A minibinder against a gene transfer agent NlpC/P60 family peptidase

The binder covers a mixed surface on its target, a gene transfer agent NlpC/P60 family peptidase from Hyphomicrobiales. Neighbouring tryptophans on a helix, several basic side chains and a stretch of strand and loop offer both polar and nonpolar contacts. All structures here are models, and every stated effect on binding comes from a calculation on the interface rather than a measurement.

Target sequence: MPQPDAIVQCARGWLGTPYHHQGSVRGAGCDCLGLIRGVWRALYGPEPEAMPPYSRDWGNATGSETLIAAACRHLVPLGSVSDALAGDVLVFRMRDKGVAKHAGILADGDHMIHAQEGLGVVEVPLGVWWRRRAVAAFRFPDDK

Starting binder, 80 residues: RPLTGKQETIKIVMEEMLKFLKKELAIAEKEDEDEADNVDMFINTLQQRFKKREFDALEDALKKLRDYFGLEGNPILNLV

Predicted structure:
């Protein structure tokens, strides 16, 4: 089972990576999913499926929960967002009528590591603003 | 606890950036919901870093947002 502190330390290795749509190259560019994909590769090696090209408004245009569906296929869903611990993935819906399309990795000290357009990969306080928007949580699986 | 001179300068820059972001948010809410969400996220980031007294991270965010929005012409934002 991957240790929570190893997951968080891996994610912290991405701090300062510039934001790049569909990117997943530590230090060169990533988006929110690209960060999580990079941590996956560090834990398990090659990713389980090829990522098809996606637009900036992926999921919104179709109304489909593509991010949550992918997380359900490859990560362990938690019963509640409140069950999330350091090293777990939080998934956010930014608007009530939108789809969930942002994600980050929960760190210790009530912080989150995520790729934010304009800022790159940063560690930020989680806070009430983020907690209101959290809709799902997932854990990296024991074995692959 | 009172702010140092450097921290007071960072606060001044943050307040100026927040003025800009709040105007951008009002425009984006009418024109582009994804942009509005991104701008709202910037506002939250700046406010939380100040509240938590994370001034080095706040200064870094202010520099990045100045570059991201192309605001190098604003002399107040250039104090950091």
């Amino acid at each position: 089972m991957p240790q929570p502190d190893a997951i968080v330390q891996c994610a912290r290795g991405w701090l300062g990576t510039p934001y790049h749509h569909q990117g997943s190259v530590r230090g060169a560019g990533c988006d929110c999913l690209g960060l999580i994909r990079g941590v996956w590769r560090a834990l398990y090696g090659p990713e389980p499926e090829a990522m098809p090209p996606y637009s900036r408004d992926w999921g919104n245009a179709t109304g489909s929960e593509t991010l949550i569906a992918a997380a359900c296929r490859h990560l362990v869903p938690l019963g509640s967002v409140s069950d999330a611990l350091a090293g777990d993935v939080l998934v956010f819906r930014m608007r009530d009528k939108g789809v969930a399309k942002h994600a980050g990795i929960l760190a210790d000290g009530d912080h989150m590591i995520h790729a934010q357009e304009g800022l790159g990969v940063v560690e930020v306080p989680l806070g009430v603003w983020w907690r209101r928007r959290a809709v799902a949580a997932f854990r990296f699986p024991d074995d692959k | 606890r009172p702010l140092t001179g450097k921290q007071e300068t960072i606060k001044i820059v943050m307040e100026e950036m927040l003025k800009f972001l709040k105007k951008e948010l009002a425009i984006a809410e009418k024109e582009d919901e994804d942009e509005a969400d991104n701008v709202d996220m910037f506002i939250n980031t700046l406010q939380q870093r100040f509240k938590k007294r994370e001034f080095d991270a706040l200064e870094d965010a202010l520099k990045k947002l100045r570059d991201y929005f192309g605001l190098e012409g604003n002399p107040i934002l250039n104090l950091v």

The binder's second helix supplies most of the starting interface, meeting target R95, Q116, W129 and W130, while its third helix lies against target E117, G118 and L119. Each candidate makes substitutions in the baseline, the best binder so far, and is compared with it.

The first candidate is D40Y, in the second helix, where the aspartate rests against target W129 and forms a salt bridge with target R133. It comes out behind in the prediction and is dropped. Tyrosine still meets W129 but has no charge to pair with R133, which may account for the loss.

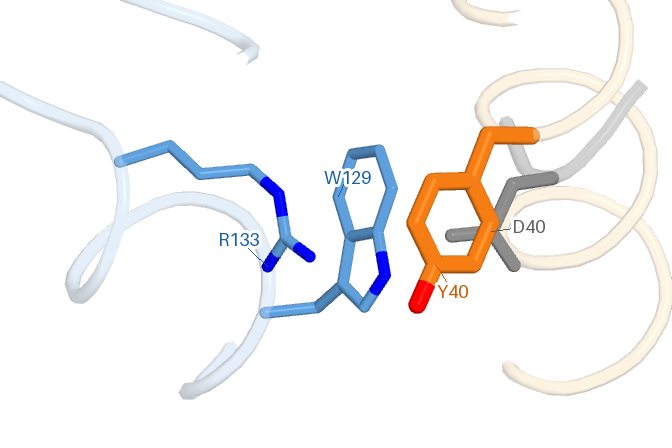
D40Y beside target W129 and R133, with the old side chain gray, the new one orange and target residues blue. Each close-up shows one of several predicted models, with close polar atoms joined by dashes; the discussion ignores those that don't recur across predictions.

Next is E33D/N44P/Y68R. Binder E33 contacts target R95 and hydrogen-bonds to it through the backbone, N44 touches target W129, and Y68 covers target E117 and G118, hydrogen-bonding to E117. The result is a large predicted loss. D33 only grazes R95, P44 stays against W129, and R68 forms a salt bridge with E117. Proline probably strains the second helix, though its effect cannot be separated from the others.

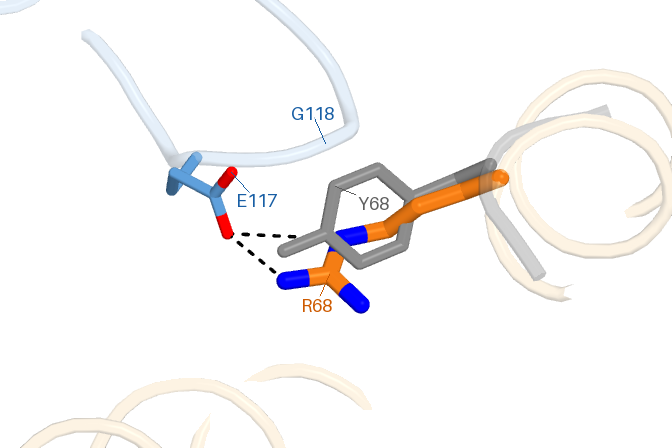
Y68R with target E117 and G118.

In R1G/N44D/Q48G, binder R1 has no stable target partner, N44 lies against target W129, and Q48 just reaches target P125. This candidate is predicted to improve binding and becomes the baseline. D44 adds a hydrogen bond to target W130, while the glycines make no new contacts. Hydrogen bonds also appear from binder D40 to target W129 and from binder T45 to target Q116. The helix may seat better, but no single substitution can take the credit.

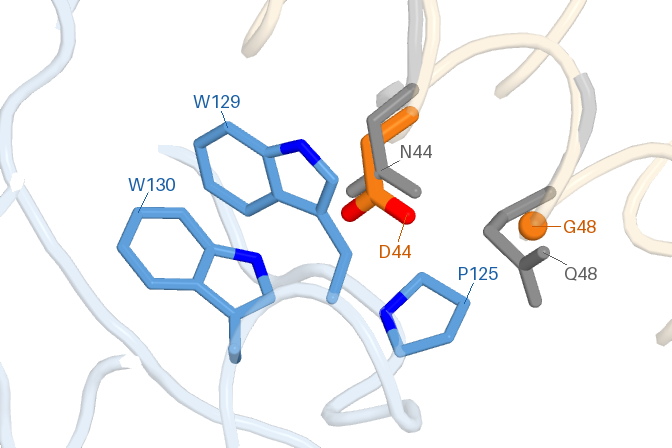
N44D and Q48G with target P125, W129 and W130.

E29Q alters a first-helix glutamate that forms a salt bridge with target R95. The substitution is predicted to be deleterious. Glutamine holds no lasting contact with the target, and although binder E33 and D34 now pair with R95, they apparently do not replace the charge at position 29.

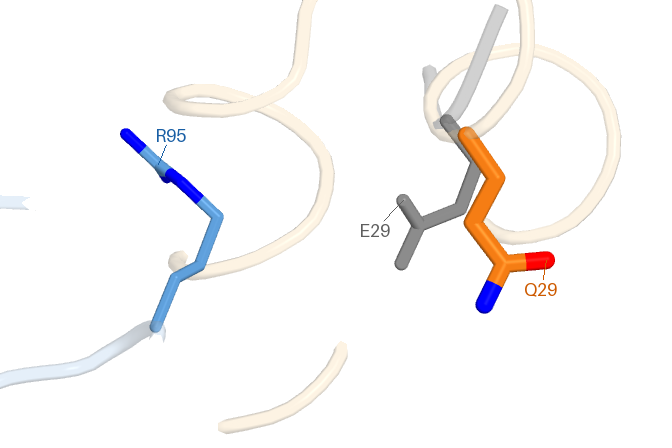
E29Q with target R95.

E33M replaces the second-helix glutamate that lies against target R95 and bonds to it through the backbone. It falls far behind in the prediction. Methionine preserves those contacts, but binder E29 loses its salt bridge to R95 and binder D40 its hydrogen bond to target W129. Removing negative charge beside the arginine may unsettle the surrounding network.

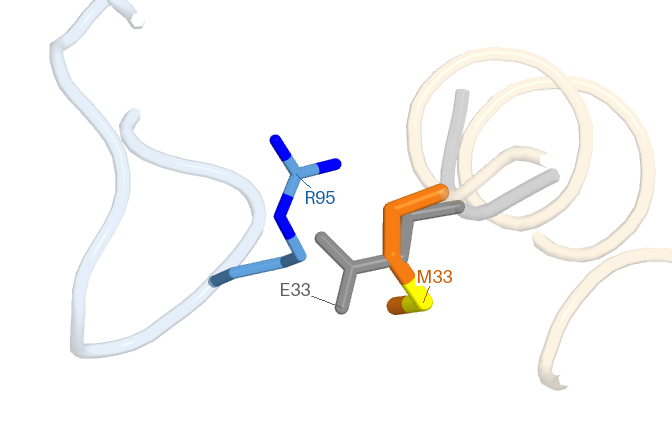
E33M with target R95.

K64A shortens a third-helix lysine that lies along target L119 and hydrogen-bonds to its backbone. Binding is predicted to be strongly impaired. Alanine only brushes target G118 and L119, and binder E29 and D40 again lose their bonds to target R95 and W129. Lysine likely suits this spot because its long hydrocarbon stem covers the leucine while its amine reaches the backbone.

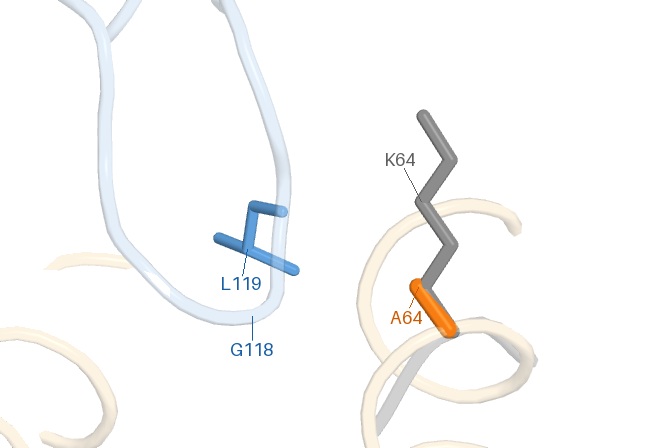
K64A with target G118 and L119.

A36I enlarges a second-helix alanine that has only marginal contact with target R95. A large predicted loss follows. Isoleucine finds no steady partner, binder E29 separates from R95, and binder D40 loses its polar links to target W129 and R133. The branched side chain may shift the helix, though its own contacts do not explain the result.

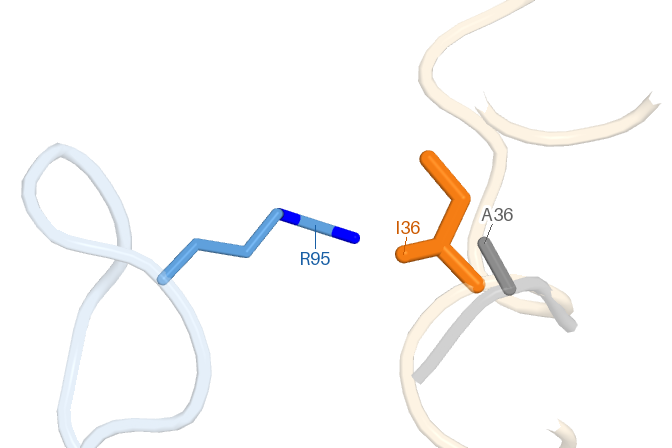
A36I with target R95.

The candidate E29Y/D37Y/E54H changes three acidic residues. Binder E29 and D37 form salt bridges with target R95, D37 also touches target M94, and the loop residue E54 hydrogen-bonds to target H111. The combination is predicted to be strongly deleterious. The binder cannot be placed reliably, so its new contacts are unknown. Exchanging the acids around R95 for bulky rings is a plausible cause.

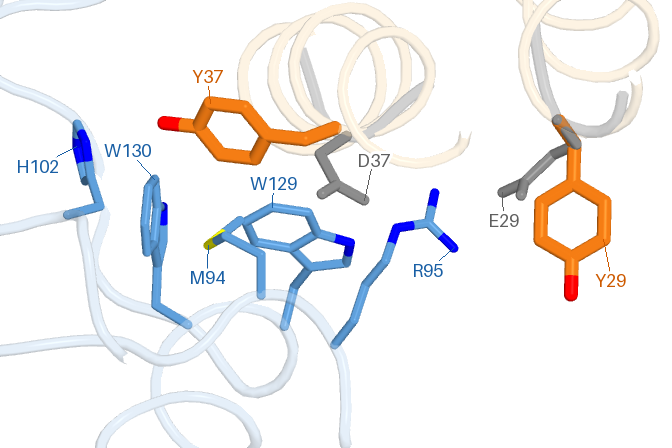
D37Y and E29Y, with the variant laid onto the earlier design's pose, near target M94, R95, H102, W129 and W130.

M41F acts on the middle of the second helix, where methionine nestles against target Q116, W129 and W130. This candidate comes out far behind in the prediction, and the model settles on no dependable binding arrangement. A flexible methionine can probably follow the contours beside the tryptophans in a way that a rigid ring cannot.

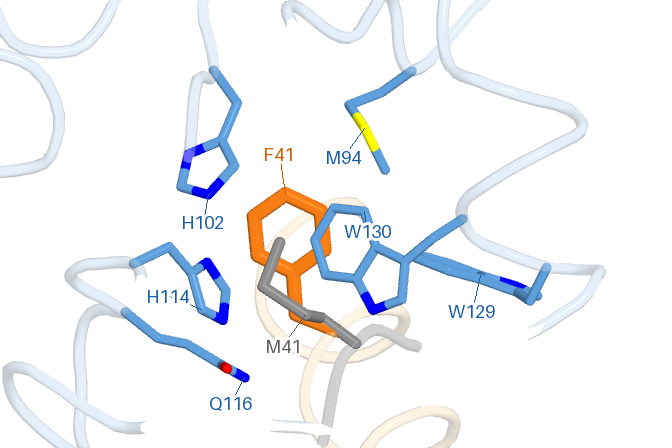
M41F among target M94, H102, H114, Q116, W129 and W130.

N38R/M41R/Y68R replaces that same methionine, along with binder N38, which skims target E117, and Y68, which covers target E117 and G118. The predicted loss is large, and the modelled complex is too uncertain to read. Arginine at position 41 would put a charge in a largely nonpolar site, a likely penalty, but the other substitutions may contribute.

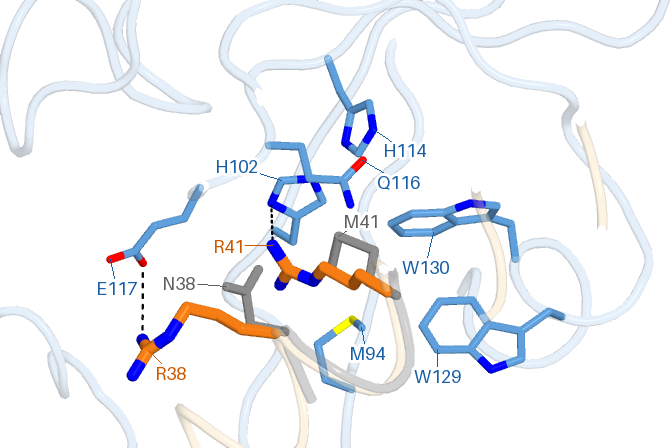
M41R and N38R with target M94, H102, H114, Q116, E117, W129 and W130.

T45V swaps a hydroxyl for a methyl group on a second-helix threonine that hydrogen-bonds to target Q116. It is predicted to impair binding severely. No trustworthy placement of the binder emerges. Since the two side chains are similar in size, the likely problem is a nonpolar group facing the glutamine's amide.

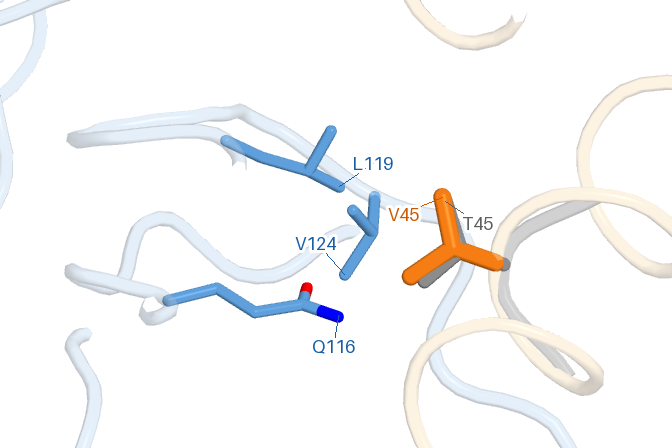
T45V, with the variant laid onto the earlier design's pose, near target Q116, L119 and V124.

In D37Y/R49Q/E54H, binder D37 starts against target M94 and R95, R49 touches target P125 and bonds to the backbone of target E123, and E54 bonds to target H111. The prediction puts this candidate far behind. Y37 remains against M94 and R95 without the salt bridge, Q49 keeps the backbone bond but leaves P125, and H54 touches H111 without a hydrogen bond. Binder E29 also loses R95. Each new residue does only part of its predecessor's job, and the deficits may add up.

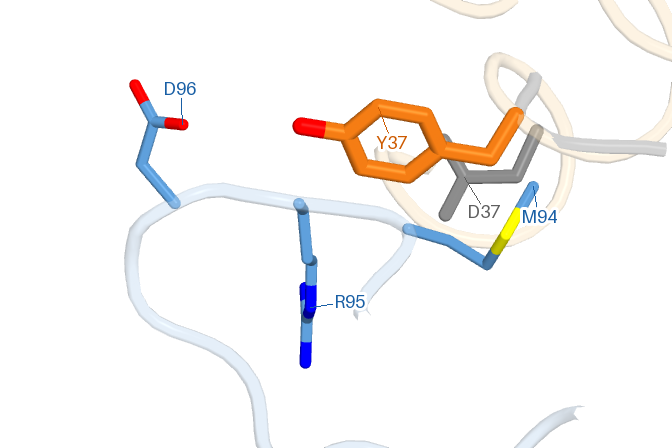
D37Y with target M94, R95 and D96.

A61M lengthens a third-helix alanine that scarcely reaches target L119. It brings a predicted gain and is carried into the baseline. Methionine now presses against the leucine, and binder N38 forms hydrogen bonds with target Q116 and the backbone of target E117. Filling the space beside L119 seems to outweigh what is given up, including the salt bridge from binder D40 to target R133 and the hydrogen bond from binder T45 to Q116.

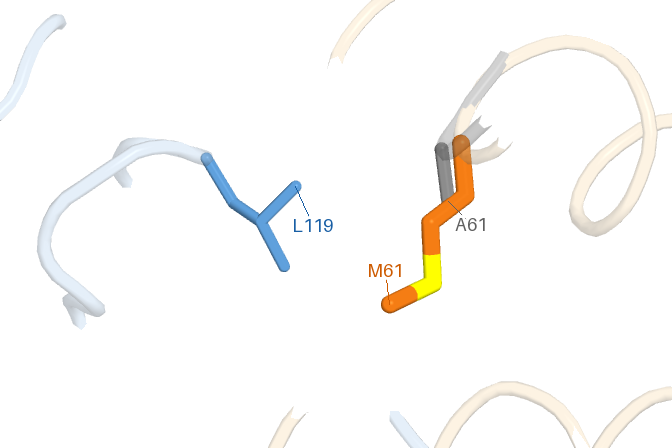
A61M with target L119.

R49Y replaces the second-helix arginine that bonds to the backbone of target E123 and touches target P125. The substitution is predicted to be beneficial and joins the baseline. Tyrosine keeps both interactions and adds contact with target V124. Its ring probably suits the nonpolar valine and proline surface, while its hydroxyl can still satisfy the backbone.

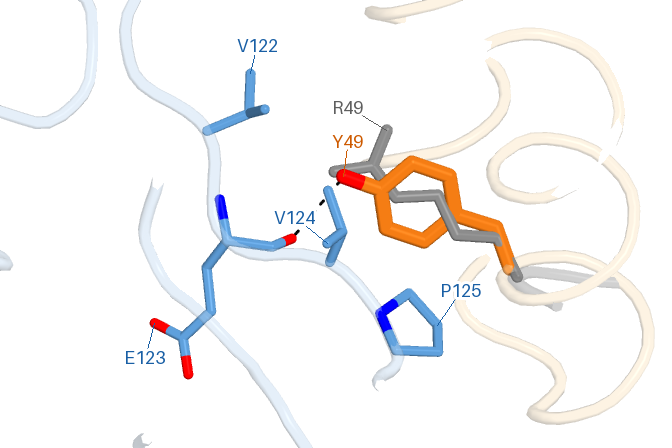
R49Y with target V122, E123, V124 and P125.

D44N restores the original asparagine where the aspartate lies against target W129 and hydrogen-bonds to target W130. The change is predicted to be about neutral, and the baseline keeps D44. Asparagine retains the W129 contact without the hydrogen bond. That bond therefore seems to add little in this background, a reason for caution in crediting the earlier three-substitution gain to N44D.

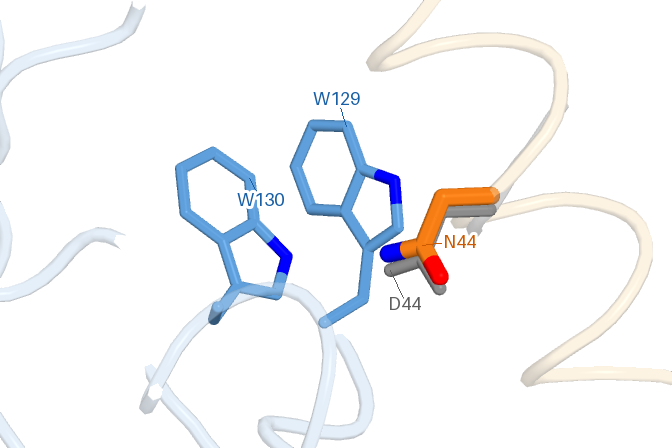
D44N with target W129 and W130.

E33V returns to the glutamate that flanks target R95 and bonds to it through the backbone. The outcome is a predicted loss, so E33 stays. Valine maintains those contacts, but binder E29 loses R95, and binder D34 switches its salt bridge from target K101 to R95. As with methionine here, an uncharged side chain appears to disturb the neighbouring charge pairs.

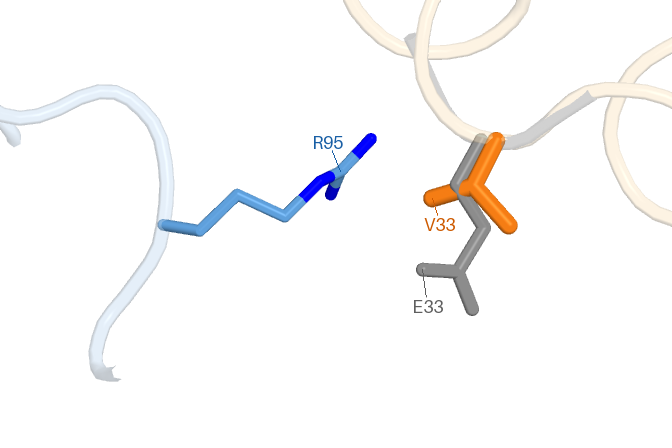
E33V near target R95, with the old binder laid onto the new pose.

The best design overall carries R1G/N44D/Q48G/R49Y/A61M. It comes out far ahead of the starting binder in the prediction, and its interface is modelled with confidence.

Final sequence: GPLTGKQETIKIVMEEMLKFLKKELAIAEKEDEDEADNVDMFIDTLQGYFKKREFDALEDMLKKLRDYFGLEGNPILNLV

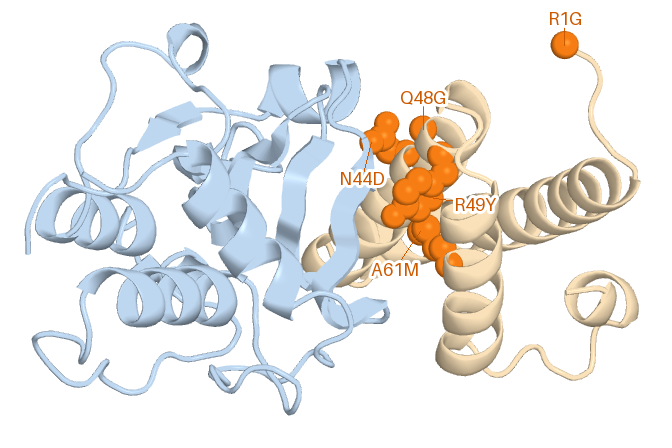
The whole final complex, with the target pale blue, the binder pale orange and side chains that differ from the start as orange spheres.

Against this target, the predictions favor an acidic patch on the binder, with E29, E33 and D37 around target R95 and D34 paired with target K101. At the centre they favor a flexible methionine at binder position 41 against target M94, Q116, W129 and W130, with the small polar residues N38 and T45 nearby. Beside target W129, aspartate fares better than tyrosine at binder position 40, while position 44 accepts either aspartate or asparagine.

The gains traceable to single substitutions both add nonpolar contact: methionine at binder position 61 against target L119, and tyrosine at 49 across target V124 and P125. Side chains that cover such surface while also hydrogen-bonding to the target backbone, as binder Y49 and K64 do, appear especially well suited. The predictions argue against removing the acids near R95, shortening K64, or placing a rigid ring at position 41, isoleucine at 36 or valine at 45. Proline in the second helix and arginine at position 41 also look best avoided, although both are seen only alongside other substitutions.